# Substitutions in a nanobody against a PRC-barrel protein

The target was a PRC-barrel domain-containing protein from Bacillota.

Target sequence: MLKITDLQSKEVVNVQTGKRLGMLGDVDINLSTGMIESLIISNSGRMLGMFGKDDEMVIPWNQIAKIGTDVILVYVYGQDA

Starting nanobody (numbered sequentially, not by an antibody scheme): QVQLVESGGGLVQAGGSLRLSCAASGSTSSILIVGWYRQAPGKERELVAAINYGEGSTYYADSVKGRFTISRDNAKNTVYLQMNSLKPEDTAVYYCAAIDEDDLSSYWGQGTQVTVSS

Co-folded model of the target and the binder:
């Protein structure tokens, strides 16, 4: 069983390049299924939404490669991956 | 469990070069990613360069592209950062960090100081 606060303590890392993308700031939940649709990542280390949307990255749940002790590995396509 | 030890830092004049080493010991067979980070006083730590052991791909921050090169020596379990054309703004403590593939634990070295005088 994984808590949201456990995810918030982990670094999100692009598995292809090793680039640190930020920390979990928020999640999108599908209310019809109760499932997480995506992770909302802040690369500034600040609370999401405090200074607008400049540093947000949306990672669909299906792009998570692995969730571990300190790191969440994700695939990122089409950008500074 | 992995231990990382950085070396090669020091004082160098602008335009000079240094090579940093990050020696890994312990359970090193499952290291997936090694990155070099730096932190200047009063600033946030930033990723400078990284290498993915599986794909062999590399990443460089825009501020160091063309000047820094990350490489690895598998036989010595060591990752290098060759820093050329050094500038005063490169002055920082440089840390290496590793991510283990098996449990995705993150390990950090204690850092090595790089000082670039003008």
């Amino acid at each position: 069983m994984l808590k949201i606060t456990d995810l918030q303590s982990k670094e999100v890392v692009n598995v292809q390049t090793g680039k640190r993308l930020g920390m979990l700031g928020d999640v999108d939940i599908n209310l019809s299924t109760g499932m997480i649709e995506s992770l909302i990542i802040s690369n500034s280390g600040r609370m999401l939404g405090m200074f607008g949307k400049d540093d947000e990255m949306v990672i669909p749940w299906n792009q998570i490669a692995k969730i571990g002790t300190d790191v969440i590995l994700v695939y990122v396509y089409g950008q500074d991956a | 469990q992995v231990q990382l030890v950085e070396s090669g830092g020091g004082l160098v004049q602008a335009g000079g070069s240094l090579r940093l080493s990050c020696a890994a010991s312990g359970s090193t067979s499952s290291i997936l990613i090694v990155g070099w980070y730096r932190q200047a006083p009063g600033k946030e730590r930033e990723l400078v360069a990284a290498i993915n052991y599986g794909e062999g791909s590399t990443y460089y921050a825009d501020s160091v592209k063309g000047r820094f090169t990350i490489s690895r020596d598998n036989a010595k379990n060591t990752v290098y950062l060759q820093m050329n054309s050094l500038k005063p703004e490169d002055t920082a403590v440089y840390y290496c960090a590793a991510i283990d593939e098996d449990d995705l634990s993150s390990y950090w070295g204690q850092g090595t100081q790089v000082t670039v005088s003008s």

All structures and outcomes below were computed with a structural model, and none was verified by measurement.

## 1. S105K

Binder S105, in CDR3, only grazed target T69 and D70. With S105K, the binder was predicted to bind more weakly than the parent sequence, here the starting nanobody. No reliable pose emerged to explain why, although a lysine near acidic D70 might have seemed a natural match. Serine was kept.

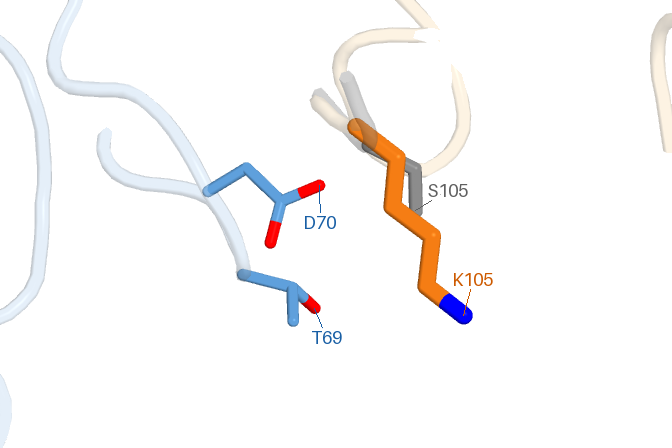
S105K beside target T69 and D70, with the old side chain gray, the new one orange and target residues blue. Only one of the repeated predictions is pictured each time, with dashes for its possible hydrogen bonds; the text goes by what most predictions agree on, which may be fewer bonds.

## 2. Y59F

Binder Y59, in CDR2, rested against target loop residues T17 and K19. The Y59F change left predicted affinity about the same, and was not adopted. F59 still touched T17 but no longer K19, suggesting that neither the hydroxyl nor that contact was essential.

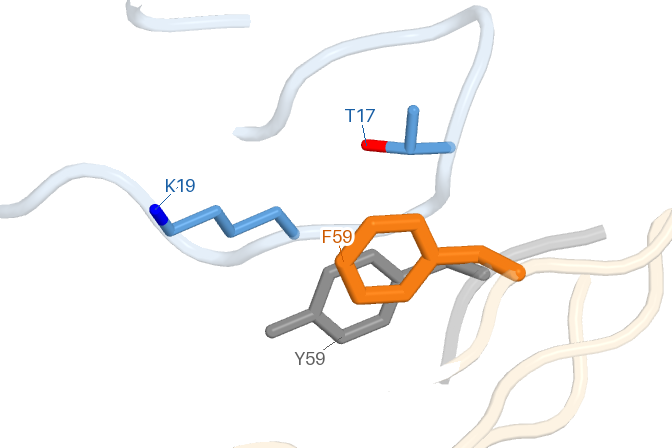
Y59F with target T17 and K19.

## 3. L32I/I99N/L104M

Binder L32, in CDR1, brushed target L73, and binder I99, in CDR3, sat on target V13 and V71. Binder L104 nestled among target K66, I67, G68, V71 and L73, pairing its backbone with those of D70 and V71.

The prediction for L32I/I99N/L104M was greatly weakened binding, so the parent sequence stayed. The variant could not be placed with confidence. Polar asparagine probably suited the valine surface poorly, and flexible methionine may have fitted less snugly than leucine, but no substitution was tested alone.

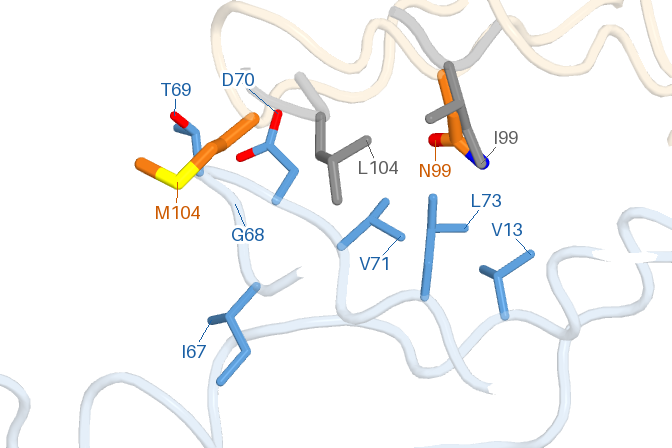
L104M and I99N laid onto the parent's pose, near target V13, I67, V71 and L73.

## 4. S57T/E101K/S105T

Binder S57, in CDR2, hydrogen-bonded to the backbone of target Q16. In CDR3, E101 made a backbone hydrogen bond to target K66, and S105 grazed target T69 and D70. The computed effect of S57T/E101K/S105T was stronger binding, and this design became the parent sequence.

The new residues made the same contacts as the old, leaving the gain unexplained. Branched threonines might have steadied the loops, or the charge reversal might have helped, but the credit could not be divided.

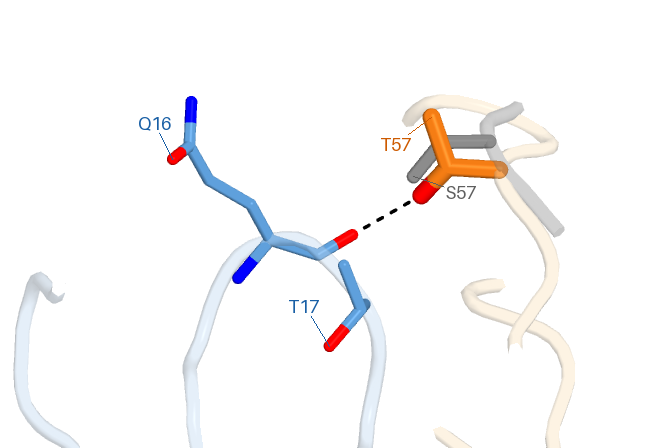
S57T with target Q16 and T17.

## 5. E55Y

Binder E55, in CDR2, hardly reached target Q16. E55Y was predicted to make the binder superior to the parent sequence, and was carried forward. Y55 lay against Q16, and binder framework residue L47 gained contact with target R20. The ring plausibly gave the glutamine a broader surface than a mobile glutamate had, though a small shift in the whole pose may also have contributed.

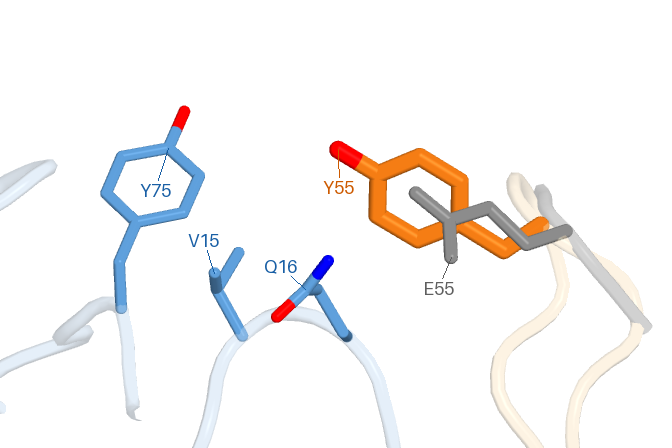
E55Y with target V15, Q16 and Y75.

## 6. Y59R

The ring of binder Y59 still covered target T17 and K19. When Y59R was evaluated, the binder was predicted to bind far more weakly than the parent sequence, so tyrosine stayed. There was no trustworthy pose. Since phenylalanine had been tolerated, the likely problem was losing the ring, placing a positive charge beside K19, or both.

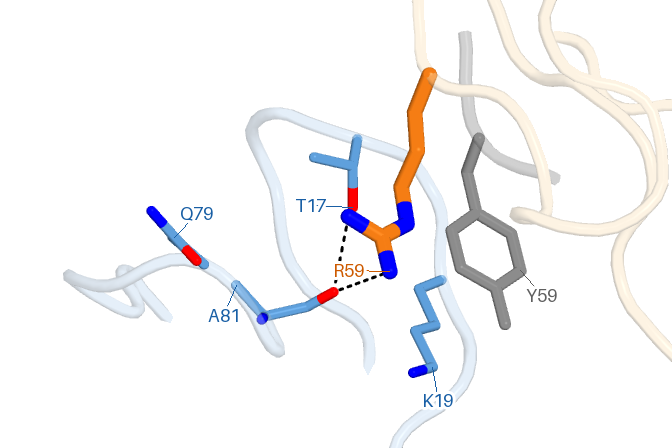
Y59R with target T17, K19, Q79 and A81.

## 7. L32W

Binder L32 made only glancing contact with L73 on a target strand. The L32W change sharply decreased predicted affinity and was dropped. The model settled on no convincing complex. A light contact need not mean spare room, and the bulky indole may have crowded the target or the binder's own loops.

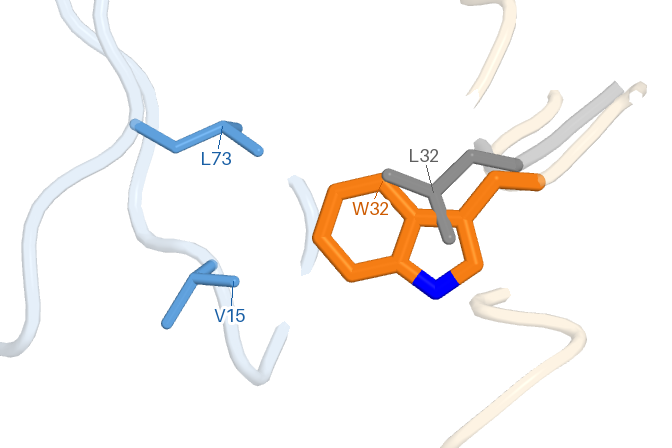
L32W with target V15 and L73.

## 8. S106R

Binder S106, in CDR3, leaned on target D70 and made a backbone hydrogen bond to it. For S106R, the predicted result was improved binding, making this the new parent sequence.

R106 kept both interactions and added a salt bridge to target E11, while binder L104 lost its backbone bond to target V71. The long, positive side chain probably helped by reaching a carboxylate that serine could not.

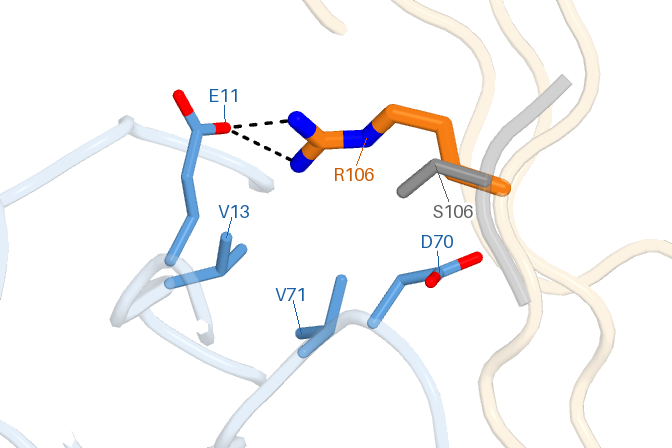
S106R with target E11, V13, D70 and V71.

## 9. D103T

Binder D103, in CDR3, held target T69 through a backbone-to-backbone hydrogen bond and a further backbone hydrogen bond. The expected effect of D103T was neither stronger nor weaker binding, and aspartate was retained. T103 kept only the backbone pairing, while binder L104 regained its bond to target V71. The loss and gain may have offset each other.

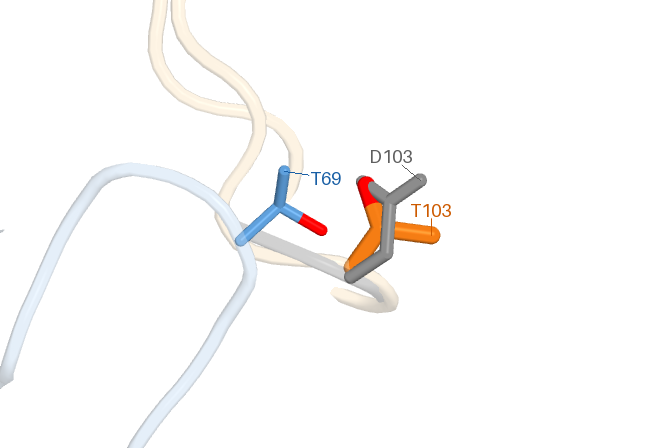
D103T with target T69.

## 10. Y53L/Y55E/D103T

In the binder, CDR2 residue Y53 had no lasting target contact, Y55 lay against target Q16, and D103 bonded to target T69. In the model, Y53L/Y55E/D103T put the binder on par with the parent sequence, which stayed.

E55 only skimmed Q16, and binder N52 stopped packing against it. T103 kept the backbone pairing, and binder L104 again recovered its bond to target V71. Undoing the earlier tyrosine gain carried no clear cost here, so its value may have depended on the surrounding sequence.

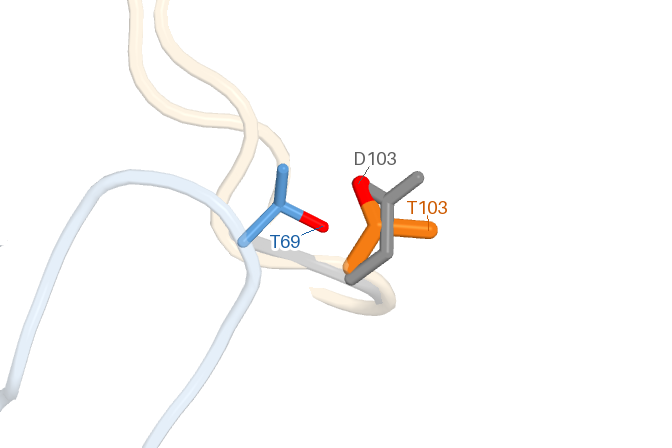
The D103T substitution of this design beside target T69.

## 11. S30R/Y55E/D103T

Binder S30, in CDR1, made no persistent contact, while binder Y55 and D103 engaged target Q16 and T69, respectively. With S30R/Y55E/D103T, the binder was predicted to bind about as strongly as the parent sequence and did not replace it.

Neither R30 nor E55 held a steady contact, and T103 retained just the backbone pairing. Binder T57 lost its bond to Q16, but binder L32 now settled against target L73, which perhaps compensated.

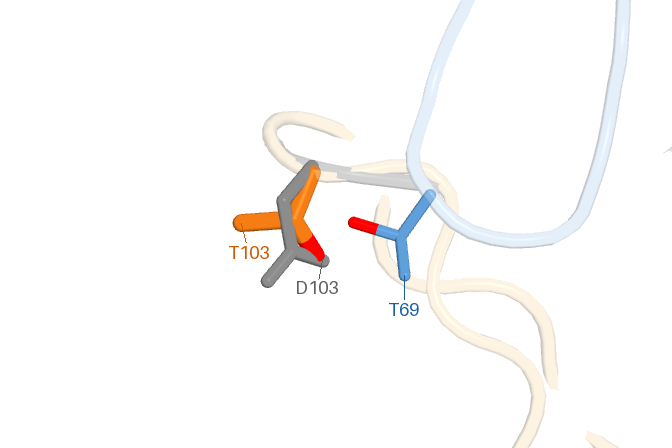
D103T shown next to target T69.

## 12. I33L/T105I/R106K

Binder I33, in CDR1, covered target G18. Binder T105 grazed target T69 and D70, and binder R106 engaged target E11 and D70. The I33L/T105I/R106K change did not appreciably alter modelled affinity, and was set aside.

L33 still covered G18, I105 pressed against T69, and K106 reproduced the arginine's contacts, including the salt bridge. Binder I99 lost contact with target V13, and binder D103 lost its additional bond to T69. Either long, positive side chain seemed able to serve at 106.

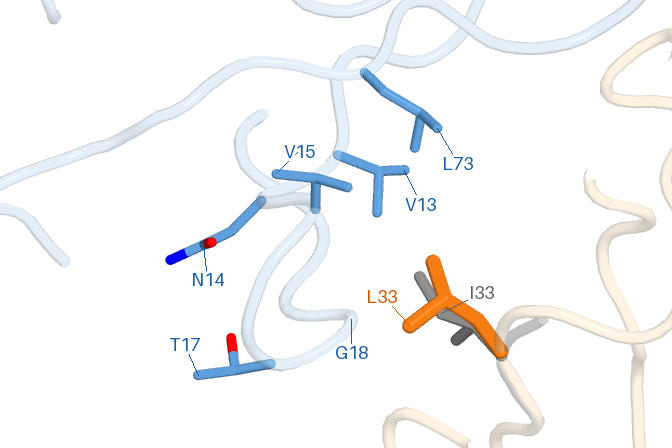
I33L near target V13, V15, T17, G18 and L73.

## 13. D102E/L104F/R106E

Binder D102 made a backbone hydrogen bond to target K66. Binder L104 sat among target K66, G68, V71 and L73 and paired with the backbone of target D70, while binder R106 held D70 and target E11.

The prediction for D102E/L104F/R106E was much weaker binding, and the design was discarded. It gave no dependable pose. Glutamate at 106 was probably repelled by the target's acids, and phenylalanine may have overfilled the leucine's site, although the effects could not be separated.

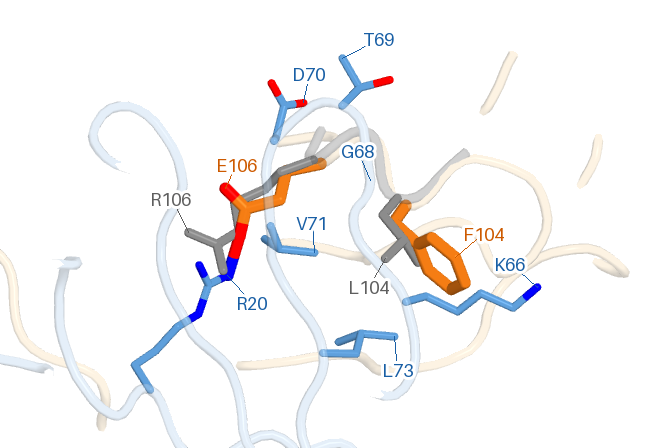
L104F and R106E near target K66, G68, D70, V71 and L73.

## 14. Y53L

Binder Y53 had no stable partner on the target. The computed effect of Y53L alone was essentially unchanged binding, so tyrosine remained. L53 found no partner either, and binder N52 lost its packing against target Q16. That packing and the ring at 53 both appeared dispensable.

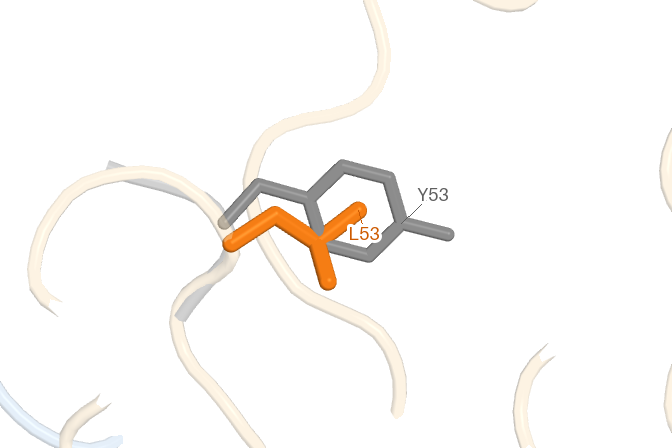
Y53L, with no target residue close enough to draw.

## 15. N52M/T57Y/D103L

Binder N52 hydrogen-bonded to the backbone of target V15 and touched target Q16. Binder T57 bonded to the Q16 backbone, and binder D103 to target T69.

N52M/T57Y/D103L was expected to make the binder far inferior to the parent sequence, and was not kept. Its placement was too uncertain to read contacts. Larger, greasier side chains may have left the target's backbone groups without well-placed partners, but no single substitution could be blamed.

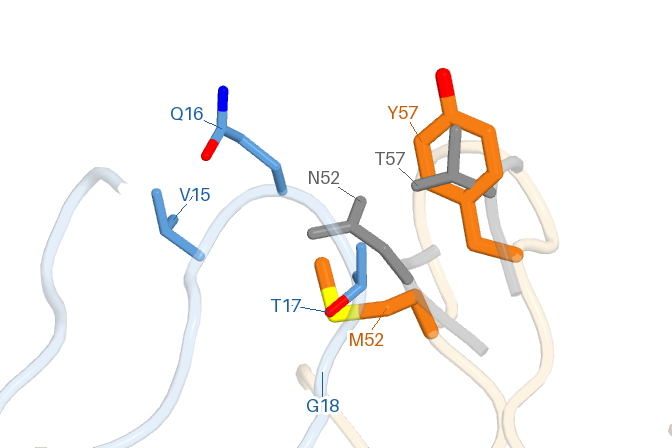
N52M and T57Y with target V15, Q16, T17 and G18.

## 16. Y59W

Binder Y59 spanned target T17 and K19. With Y59W, the binder was predicted to bind about as strongly as the parent sequence, which was retained. W59 touched K19 but not T17, the reverse of phenylalanine. Alongside the arginine result, this suggested that having an uncharged aromatic ring mattered more than its exact shape.

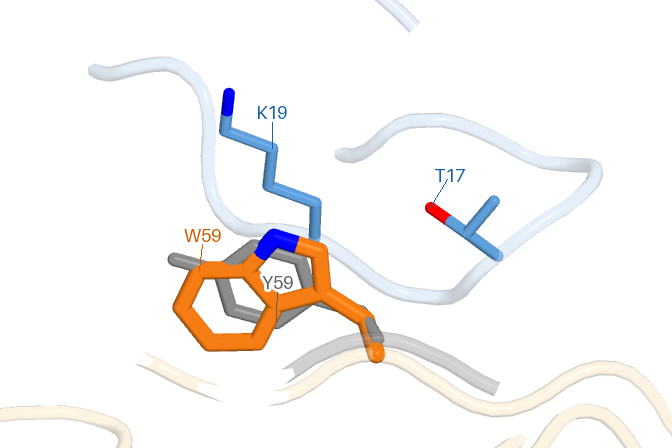
Y59W with target T17 and K19.

## 17. G54Y/Y55L/T105S

In the binder, CDR2 residue G54 had no regular target contact, Y55 rested on target Q16, and T105 brushed target T69 and D70. The G54Y/Y55L/T105S change left predicted affinity about where it was, and was not carried forward.

Y54 made no steady contact, L55 took over the packing against Q16, and S105 remained peripheral. Binder L104 regained its backbone bond to target V71. In this setting, position 55 apparently did not require a ring.

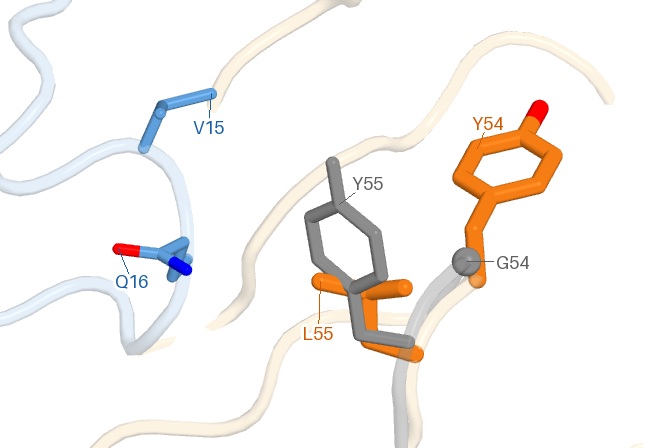
Y55L and G54Y with target V15 and Q16.

## The best design and what the predictions favor

Design 8 was the best overall, carrying E55Y/S57T/E101K/S105T/S106R. It was predicted to bind far better than the starting nanobody, with moderate confidence in the modelled interface.

Final sequence: QVQLVESGGGLVQAGGSLRLSCAASGSTSSILIVGWYRQAPGKERELVAAINYGYGTTYYADSVKGRFTISRDNAKNTVYLQMNSLKPEDTAVYYCAAIDKDDLTRYWGQGTQVTVSS

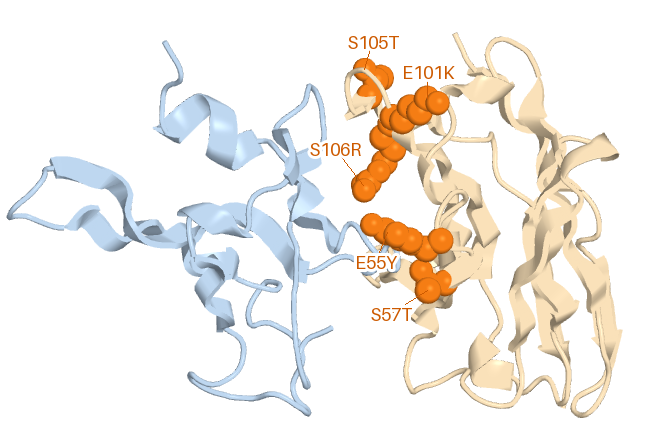
The final complex, with the target pale blue, the binder pale orange and side chains differing from the start as orange spheres.

The predictions favor a CDR3 whose backbone, at 101 to 104 and 106, hydrogen-bonds along target K66, T69 and D70, while aliphatic binder residues I99 and L104 cover target V13, V71 and L73. They also favor a long, positive side chain at binder 106 to reach target E11: arginine helped on its own, and lysine was tolerated in combination.

Against the target loop from V15 to R20, the model prefers an aromatic at binder 59, with aliphatic binder residues I33 and A50 over target G18 and binder L47 against target K19 and R20. Compact polar residues at binder 52 and 57 bond to that loop's backbone. Tyrosine at binder 55 can help but appears replaceable, and binder positions 30, 53 and 54 tolerated the changes tried.

In the binder, the predictions argue against tryptophan at 32, arginine at 59 and lysine at 105. With evidence only from combined substitutions, they also discourage a polar residue at 99, replacing L104, an acid at 106, and bulky hydrophobic residues at 52, 57 and 103.